User: My target is a GreA/GreB C-terminal domain protein from Cytophagales, of the transcription elongation factor family.

Target: MKGEANQVLLSEEDHRLLTALTENVSAQGNQQEMTLSYEISRAKVLPNDKMPSGAVRLNSQVKVKDLDSNREMQITIVLPQFADVKQNKISVLTPMGSALIGLSEGNKIAWKMPAGIRNLEVLEVTYLGE

Starting nanobody: QVQLQESGGGLVQAGGSLRLSCAGSGRTGSFLAMAWFRQAPGKEREFVSSILILFDSTVYRDSVKGRFTIARDNAANAVYLQMNSLKPEDTAVYYCAAELFEGSRVYWGQGTQVTVSS

Predicted starting complex, target first:
């Protein structure tokens, strides 16, 4: 999912929210939530006001480049109840959202999907706030 | 709930063509990605092709590149797989799969049989 060279940074609030979101995941066998739970467990957790501006947080607008096609897109990473295709808001529980959360500008990842592995680069991050 | 339905499978001679379709019902317009997989008897299910809706980006298994084309229709909740220059080794049950914006669940169709005779 995420490269082990990429450090995962989470704010205290995001860590709390994501932990709650993925609780009981070991009992359910959902592979995407298990992967997200692992990334949460290894994350470096920072106070909310110490988060770097380029870190991908819940409610961050992320400019992403698909390295295989060179196309770019902006998406917003949100909790599942706020997902909205018309506003390009994707749930953090999706493979793409899980792959991006906690990364920083300049990071590259291999996004694993049922449709194969895609190579993505985080170009710009704009945190929109709570 | 989303349901995926494949169609277009059948029997075709080597060198021939088939077009598979995968249509979604239920929550249309929410798809993040759609893909085709296939499974031959005694083998594991393998990736064939995918389209990432947000980027309009396609990926193909090497063995089908240049012969197969994945494309979406304008509704963005349906995809096609155009299969040309078919070979006996393309014989398999073909499955479509989809991811949605909202969650971690992957939806699978029931599969459609493609048989290529020589």
């Amino acid at each position: 999912m995420k490269g082990e060279a990429n450090q995962v940074l989470l704010s205290e609030e995001d860590h709390r929210l994501l932990t709650a979101l993925t609780e009981n995941v070991s009992a359910q066998g959902n592979q995407q939530e298990m992967t997200l739970s692992y990334e949460i467990s290894r994350a470096k957790v920072l106070p909310n006001d110490k988060m770097p501006s380029g870190a991908v947080r819940l409610n961050s607008q992320v400019k992403v480049k698909d390295l295989d096609s060179n196309r770019e897109m902006q998406i917003t990473i949100v909790l599942p109840q706020f997902a909205d295709v018309k506003q390009n808001k994707i749930s953090v529980l999706t493979p793409m959202g899980s792959a991006l959360i906690g990364l920083s500008e300049g990071n590259k990842i291999a996004w694993k999907m049922p449709a194969g592995i895609r190579n993505l680069e985080v170009l710009e991050v704009t945190y929109l706030g709570e | 709930q989303v349901q995926l339905q494949e169609s277009g499978g059948g029997l075709v001679q080597a060198g021939g063509s088939l077009r598979l379709s995968c249509a979604g019902s239920g929550r249309t317009g929410s798809f993040l990605a759609m893909a085709w997989f296939r499974q031959a008897p005694g083998k594991e299910r393998e990736f064939v092709s995918s389209i990432l809706i947000l980027f309009d980006s396609t990926v193909y298994r090497d063995s089908v590149k240049g012969r197969f084309t994945i494309a979406r229709d304008n509704a963005a909740n349906a995809v096609y797989l155009q299969m040309n220059s078919l070979k006996p080794e393309d014989t398999a049950v073909y499955y479509c799969a989809a991811e949605l914006f909202e969650g971690s669940r992957v939806y699978w169709g029931q599969g459609t049989q493609v048989t290529v005779s020589s």

Where does the nanobody sit?

Reply: It covers a hydrophobic patch around target M73, I90, M96 and W111, bordered by the charged D66, R71 and R118 and the loop carrying P114. Numbering is sequential along each chain. Every structure, gain and loss here is a computational estimate rather than a measurement.

User: Would you keep the nanobody mutant with E99V and S104D, or drop it?

Reply: Drop it; predicted binding suffers badly. In CDR3, E99 rests on target P95 and P114, while S104 hydrogen-bonds to target N30. The mutant cannot be placed reliably, so neither substitution can be singled out.

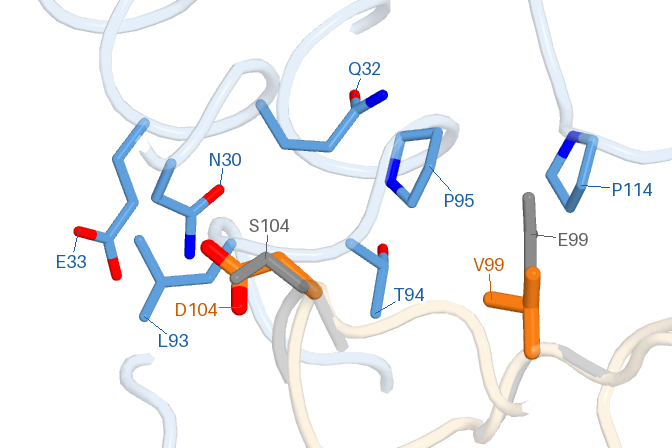
E99V and S104D are overlaid on the parent's pose near target N30, P95 and P114, with old side chains gray, new ones orange and target residues blue. The close-ups each come from a single predicted structure, whose polar contacts are dashed; the discussion ignores those that don't recur across predictions.

User: Do L54M and E99G enhance binding?

Reply: No, they reduce predicted binding. CDR2's L54 leans on target M73, and glycine at 99 leaves no side chain to meet the target's prolines. Lost packing is plausible, though the new pose is uncertain.

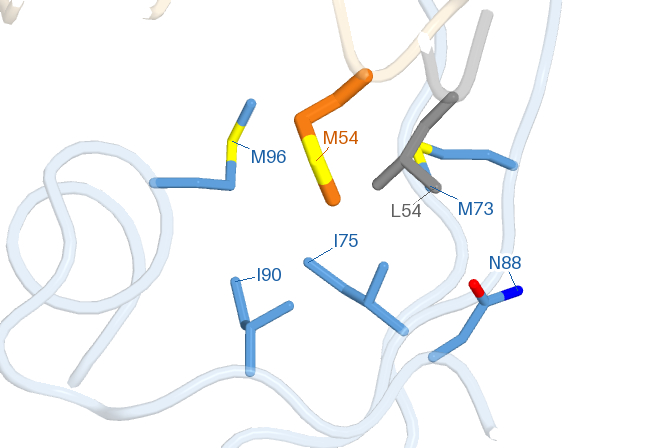
L54M is shown near target M73, I75 and N88.

User: Is binding impaired by I51V with L54F?

Reply: Yes, it is predicted to be impaired. Binder I51 only grazes target R118. A ring at 54 may fit poorly beside target M73, but there is no dependable pose to confirm that.

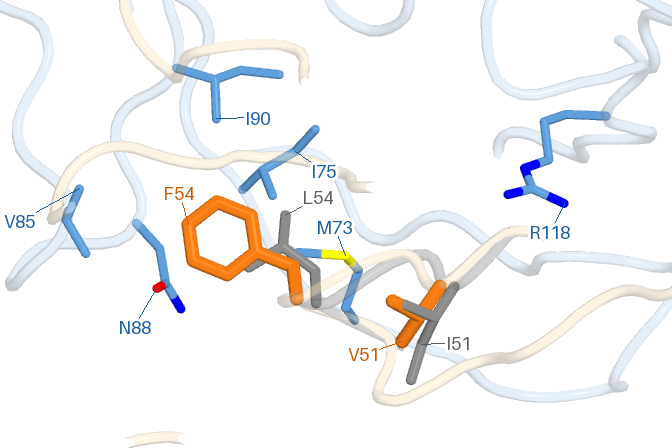
I51V and L54F appear with target M73, N88 and R118.

User: Do G29L, L52Y, E99L and V106I improve binding?

Reply: No, they make modelled binding worse. Binder L52 lies against target W111 and R118, and binder E99 and V106 meet target P114. The new shapes may disturb this packing, although their contacts are unresolved.

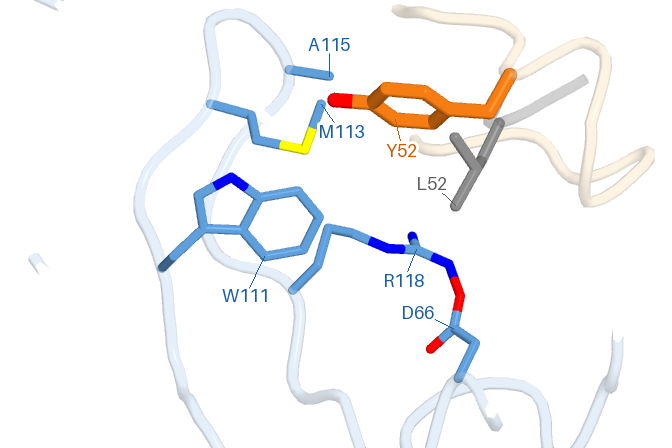
L52Y is shown near target W111 and R118.

User: What verdict would you give S30F, S50T, L52Y and G103T?

Reply: Unfavourable; computed binding goes down. Binder S50 hydrogen-bonds to target R118 and the A115 backbone, whereas binder S30 and G103 make little contact. All four substitutions add bulk, so crowding is possible, but the mutant's placement is unclear.

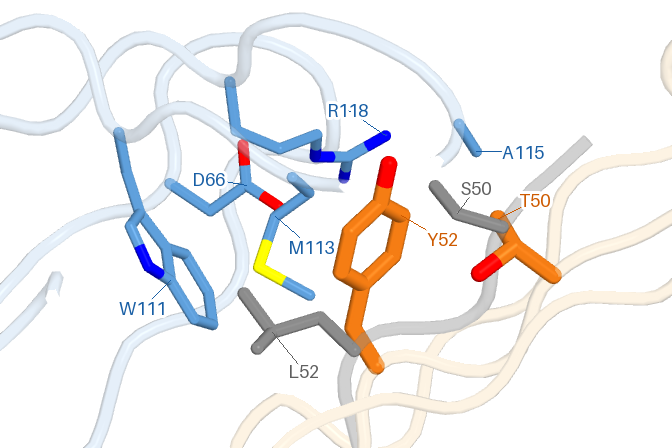
S50T and L52Y appear beside target W111, A115 and R118.

User: Would you expect S57R and S104H to loosen the hold?

Reply: Yes, the predicted hold loosens, so the starting nanobody remains the parent sequence. Binder S57 hydrogen-bonds to target D66 and R118. Arginine there might be repelled by target R71 and R118, though no reliable pose emerges and S104H may contribute.

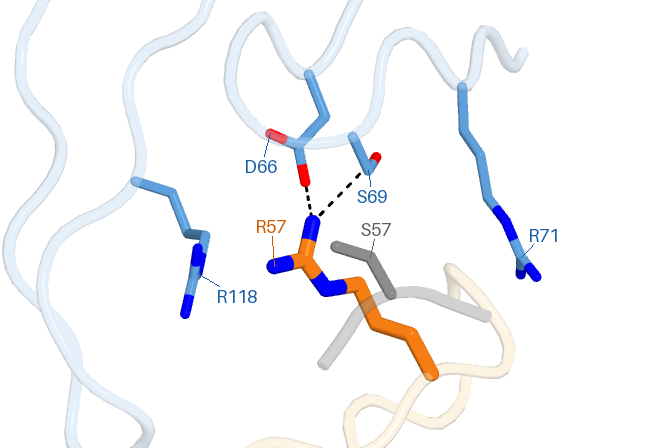
S57R is shown among target D66, R71 and R118.

User: Would you keep or drop G29A, L32F, L54I and S57D?

Reply: Keep them; predicted binding improves, and this becomes the parent sequence. In CDR1, L32 meets only target W111, whereas the larger F32 also reaches I90 and M96. Binder I54 trades target M73 for N88, while binder A29 makes no steady contact. Binder D57 forms a salt bridge with target R118 and a hydrogen bond to S69, which may offset its closeness to the negative D66. Both packing and charge pairing could explain the gain.

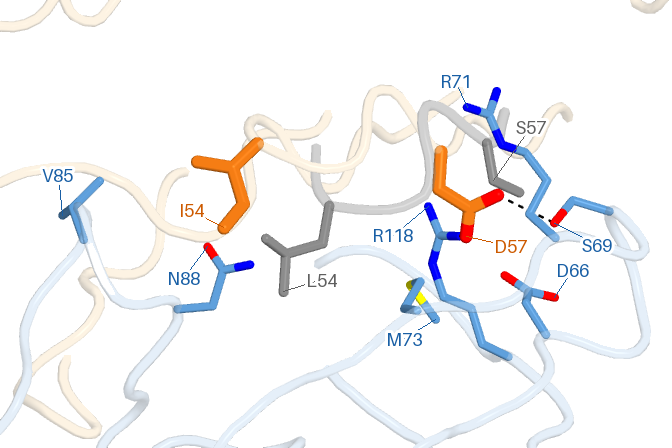
S57D and L54I appear with target D66, S69, N88 and R118.

User: Do D56E and F101G enhance binding?

Reply: Yes, they enhance predicted binding, and both join the parent sequence. Binder position 56 loses its backbone hydrogen bond to target R71. In CDR3, G101 gives up the ring's packing against target V85, K89 and I90 but keeps the backbone bond to S91. Binder I54 gains target V85, yet the contacts do not readily explain the improvement.

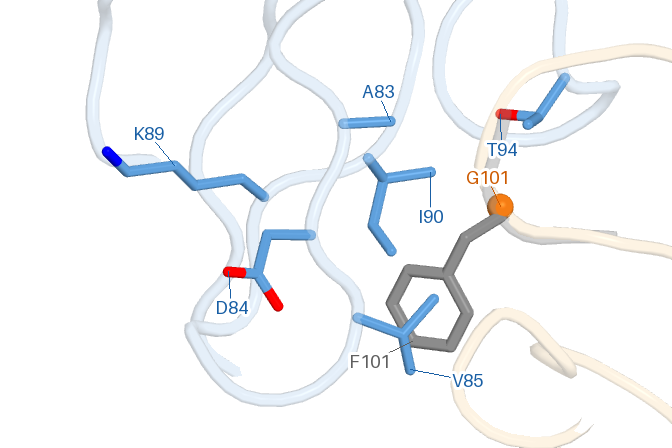
F101G is shown near target V85, K89 and I90.

User: Is binding impaired by S30D and V106L?

Reply: Not at all; it is predicted to be enhanced, making this the parent sequence. Binder position 30 only brushes target V85 before and after, and binder L106 touches target P114 less than valine does. The contacts leave this gain unexplained.

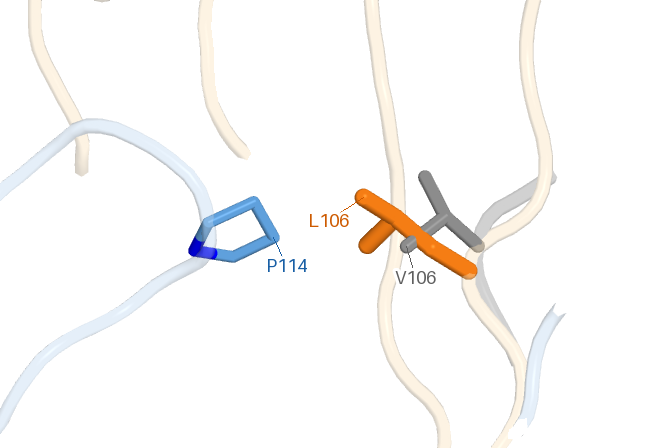
V106L is shown beside target P114.

User: Do D30G, D57L, T58I and G101L improve binding?

Reply: No, computed binding gets worse. In the parent sequence, D57 now forms salt bridges with both target R71 and R118, which leucine scarcely touches. Binder positions 30 and 58 have little contact either way. Binder L101 regains packing against target V85 and I90, apparently too little to compensate.

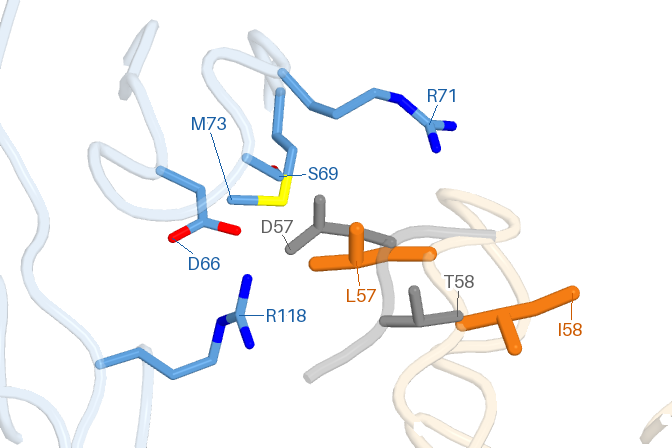
D57L and T58I appear near target D66, R71 and R118.

User: What is your verdict on F32L, I54L, D57S and G101F?

Reply: Unfavourable; predicted binding falls steeply with these four reversions. Binder L32 meets target M113 instead of I90 and M96, and binder L54 loses target N88. Serine at 57 offers hydrogen bonds but no salt bridges. Binder F101 covers target V85 and I90 again, but both it and E102 lose their backbone bonds to target S91. Any of these losses could matter.

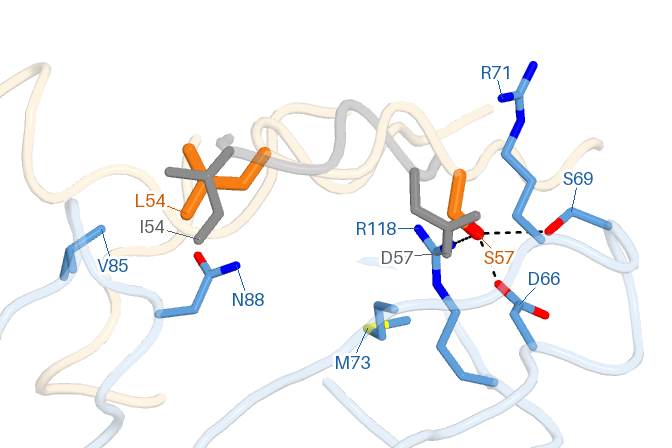
D57S and I54L are shown with target R71, V85, N88 and R118.

User: Would you expect I51M and D57N to loosen the hold?

Reply: Yes, the modelled hold loosens greatly. Binder position 51 barely reaches target R118 in either form. Binder N57 hydrogen-bonds to target D66 and R71 but loses both salt bridges, and binder L52 slips off target W111. Asparagine is about the size of aspartate, which suggests the charge matters, although I51M could share the blame.

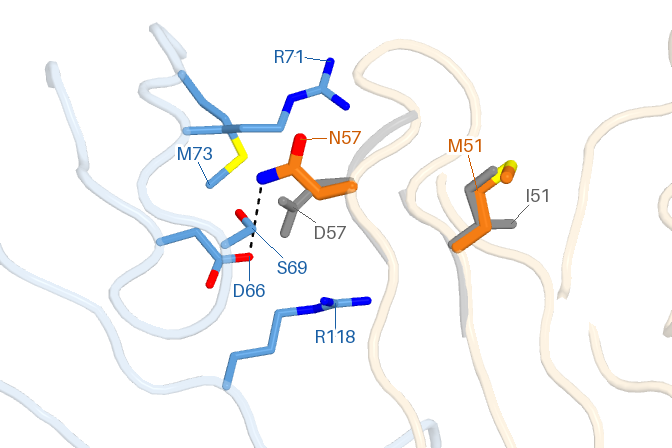
D57N and I51M appear with target D66, R71 and R118.

User: Would you keep or drop S50D with T58K?

Reply: Drop them; predicted binding suffers severely, and no trustworthy pose emerges. Binder S50 hydrogen-bonds to target R118, which binder T58 skims. Aspartate may not fit where serine does despite its complementary charge, or lysine may repel the arginine.

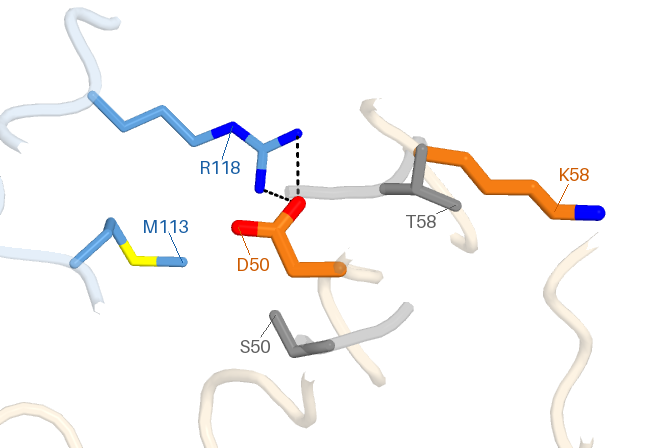
S50D and T58K are shown near target M113 and R118.

User: Do I54Y and S104N enhance binding?

Reply: No, they sharply reduce expected binding. Binder I54 nestles against target V85 and N88, while binder S104 now makes only glancing contacts. Tyrosine may be too bulky, but the mutant's pose is too uncertain to tell.

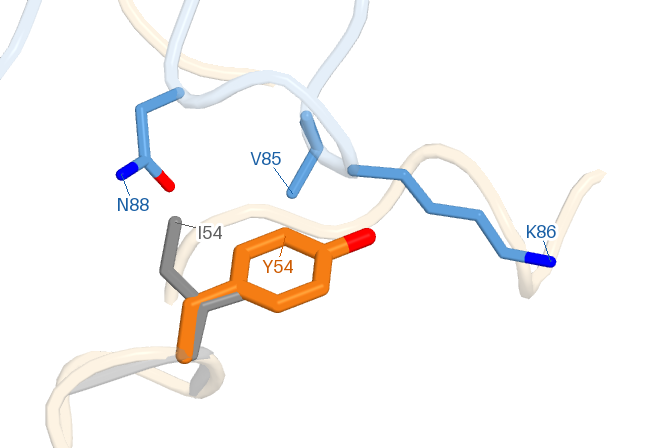
I54Y is overlaid on the parent's pose beside target V85, K86 and N88.

User: Is binding impaired by A29V and F32R?

Reply: Yes, heavily, according to the prediction. Binder A29 is peripheral, but F32 sits against target I90 and M96. A charge on that hydrophobic patch is the likelier cause, though the new contacts cannot be established.

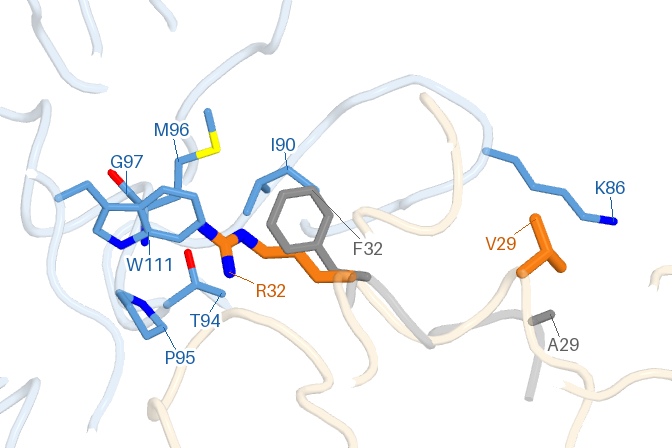
F32R and A29V are overlaid on the parent's pose near target K86, I90 and M96.

User: Which design is best overall?

Reply: The parent sequence carrying G29A, S30D, L32F, L54I, D56E, S57D, F101G and V106L. It is predicted to bind far better than the starting nanobody, with moderate confidence in its interface.

Final sequence: QVQLQESGGGLVQAGGSLRLSCAGSGRTADFFAMAWFRQAPGKEREFVSSILIIFEDTVYRDSVKGRFTIARDNAANAVYLQMNSLKPEDTAVYYCAAELGEGSRLYWGQGTQVTVSS

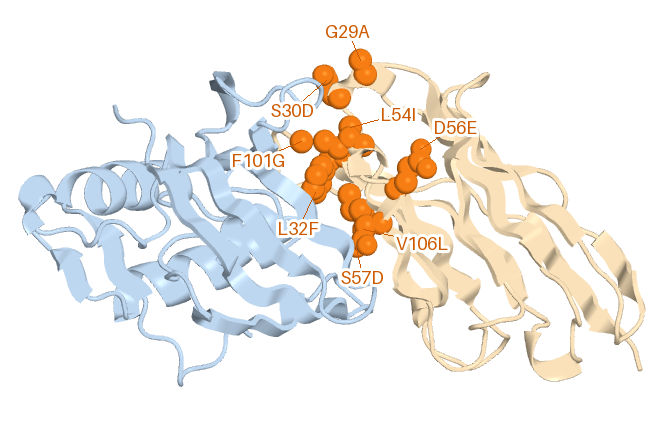
The final complex shows the target in pale blue and the binder in pale orange, with side chains that differ from the start as orange spheres.

User: What does this target want from a binder?

Reply: The predictions favour aspartate at binder position 57, pairing with target R71 and R118, and a small serine at 50 that also hydrogen-bonds to R118. For packing, they favour binder F32 on target I90 and M96, binder L52 on target M73 and W111, and binder I54 on target V85 and N88. Binder F55 adds packing but is never varied. CDR3 holds target S91 through its backbone at 101 and 102, so glycine suffices at 101, while binder E99 rests on target P95.

The predictions disfavour mutants with a neutral or positive residue replacing binder D57, arginine at 32, aromatic rings at 52 or 54, or replacements for S50 or E99. Every mutant combines substitutions, so each of these preferences remains an inference.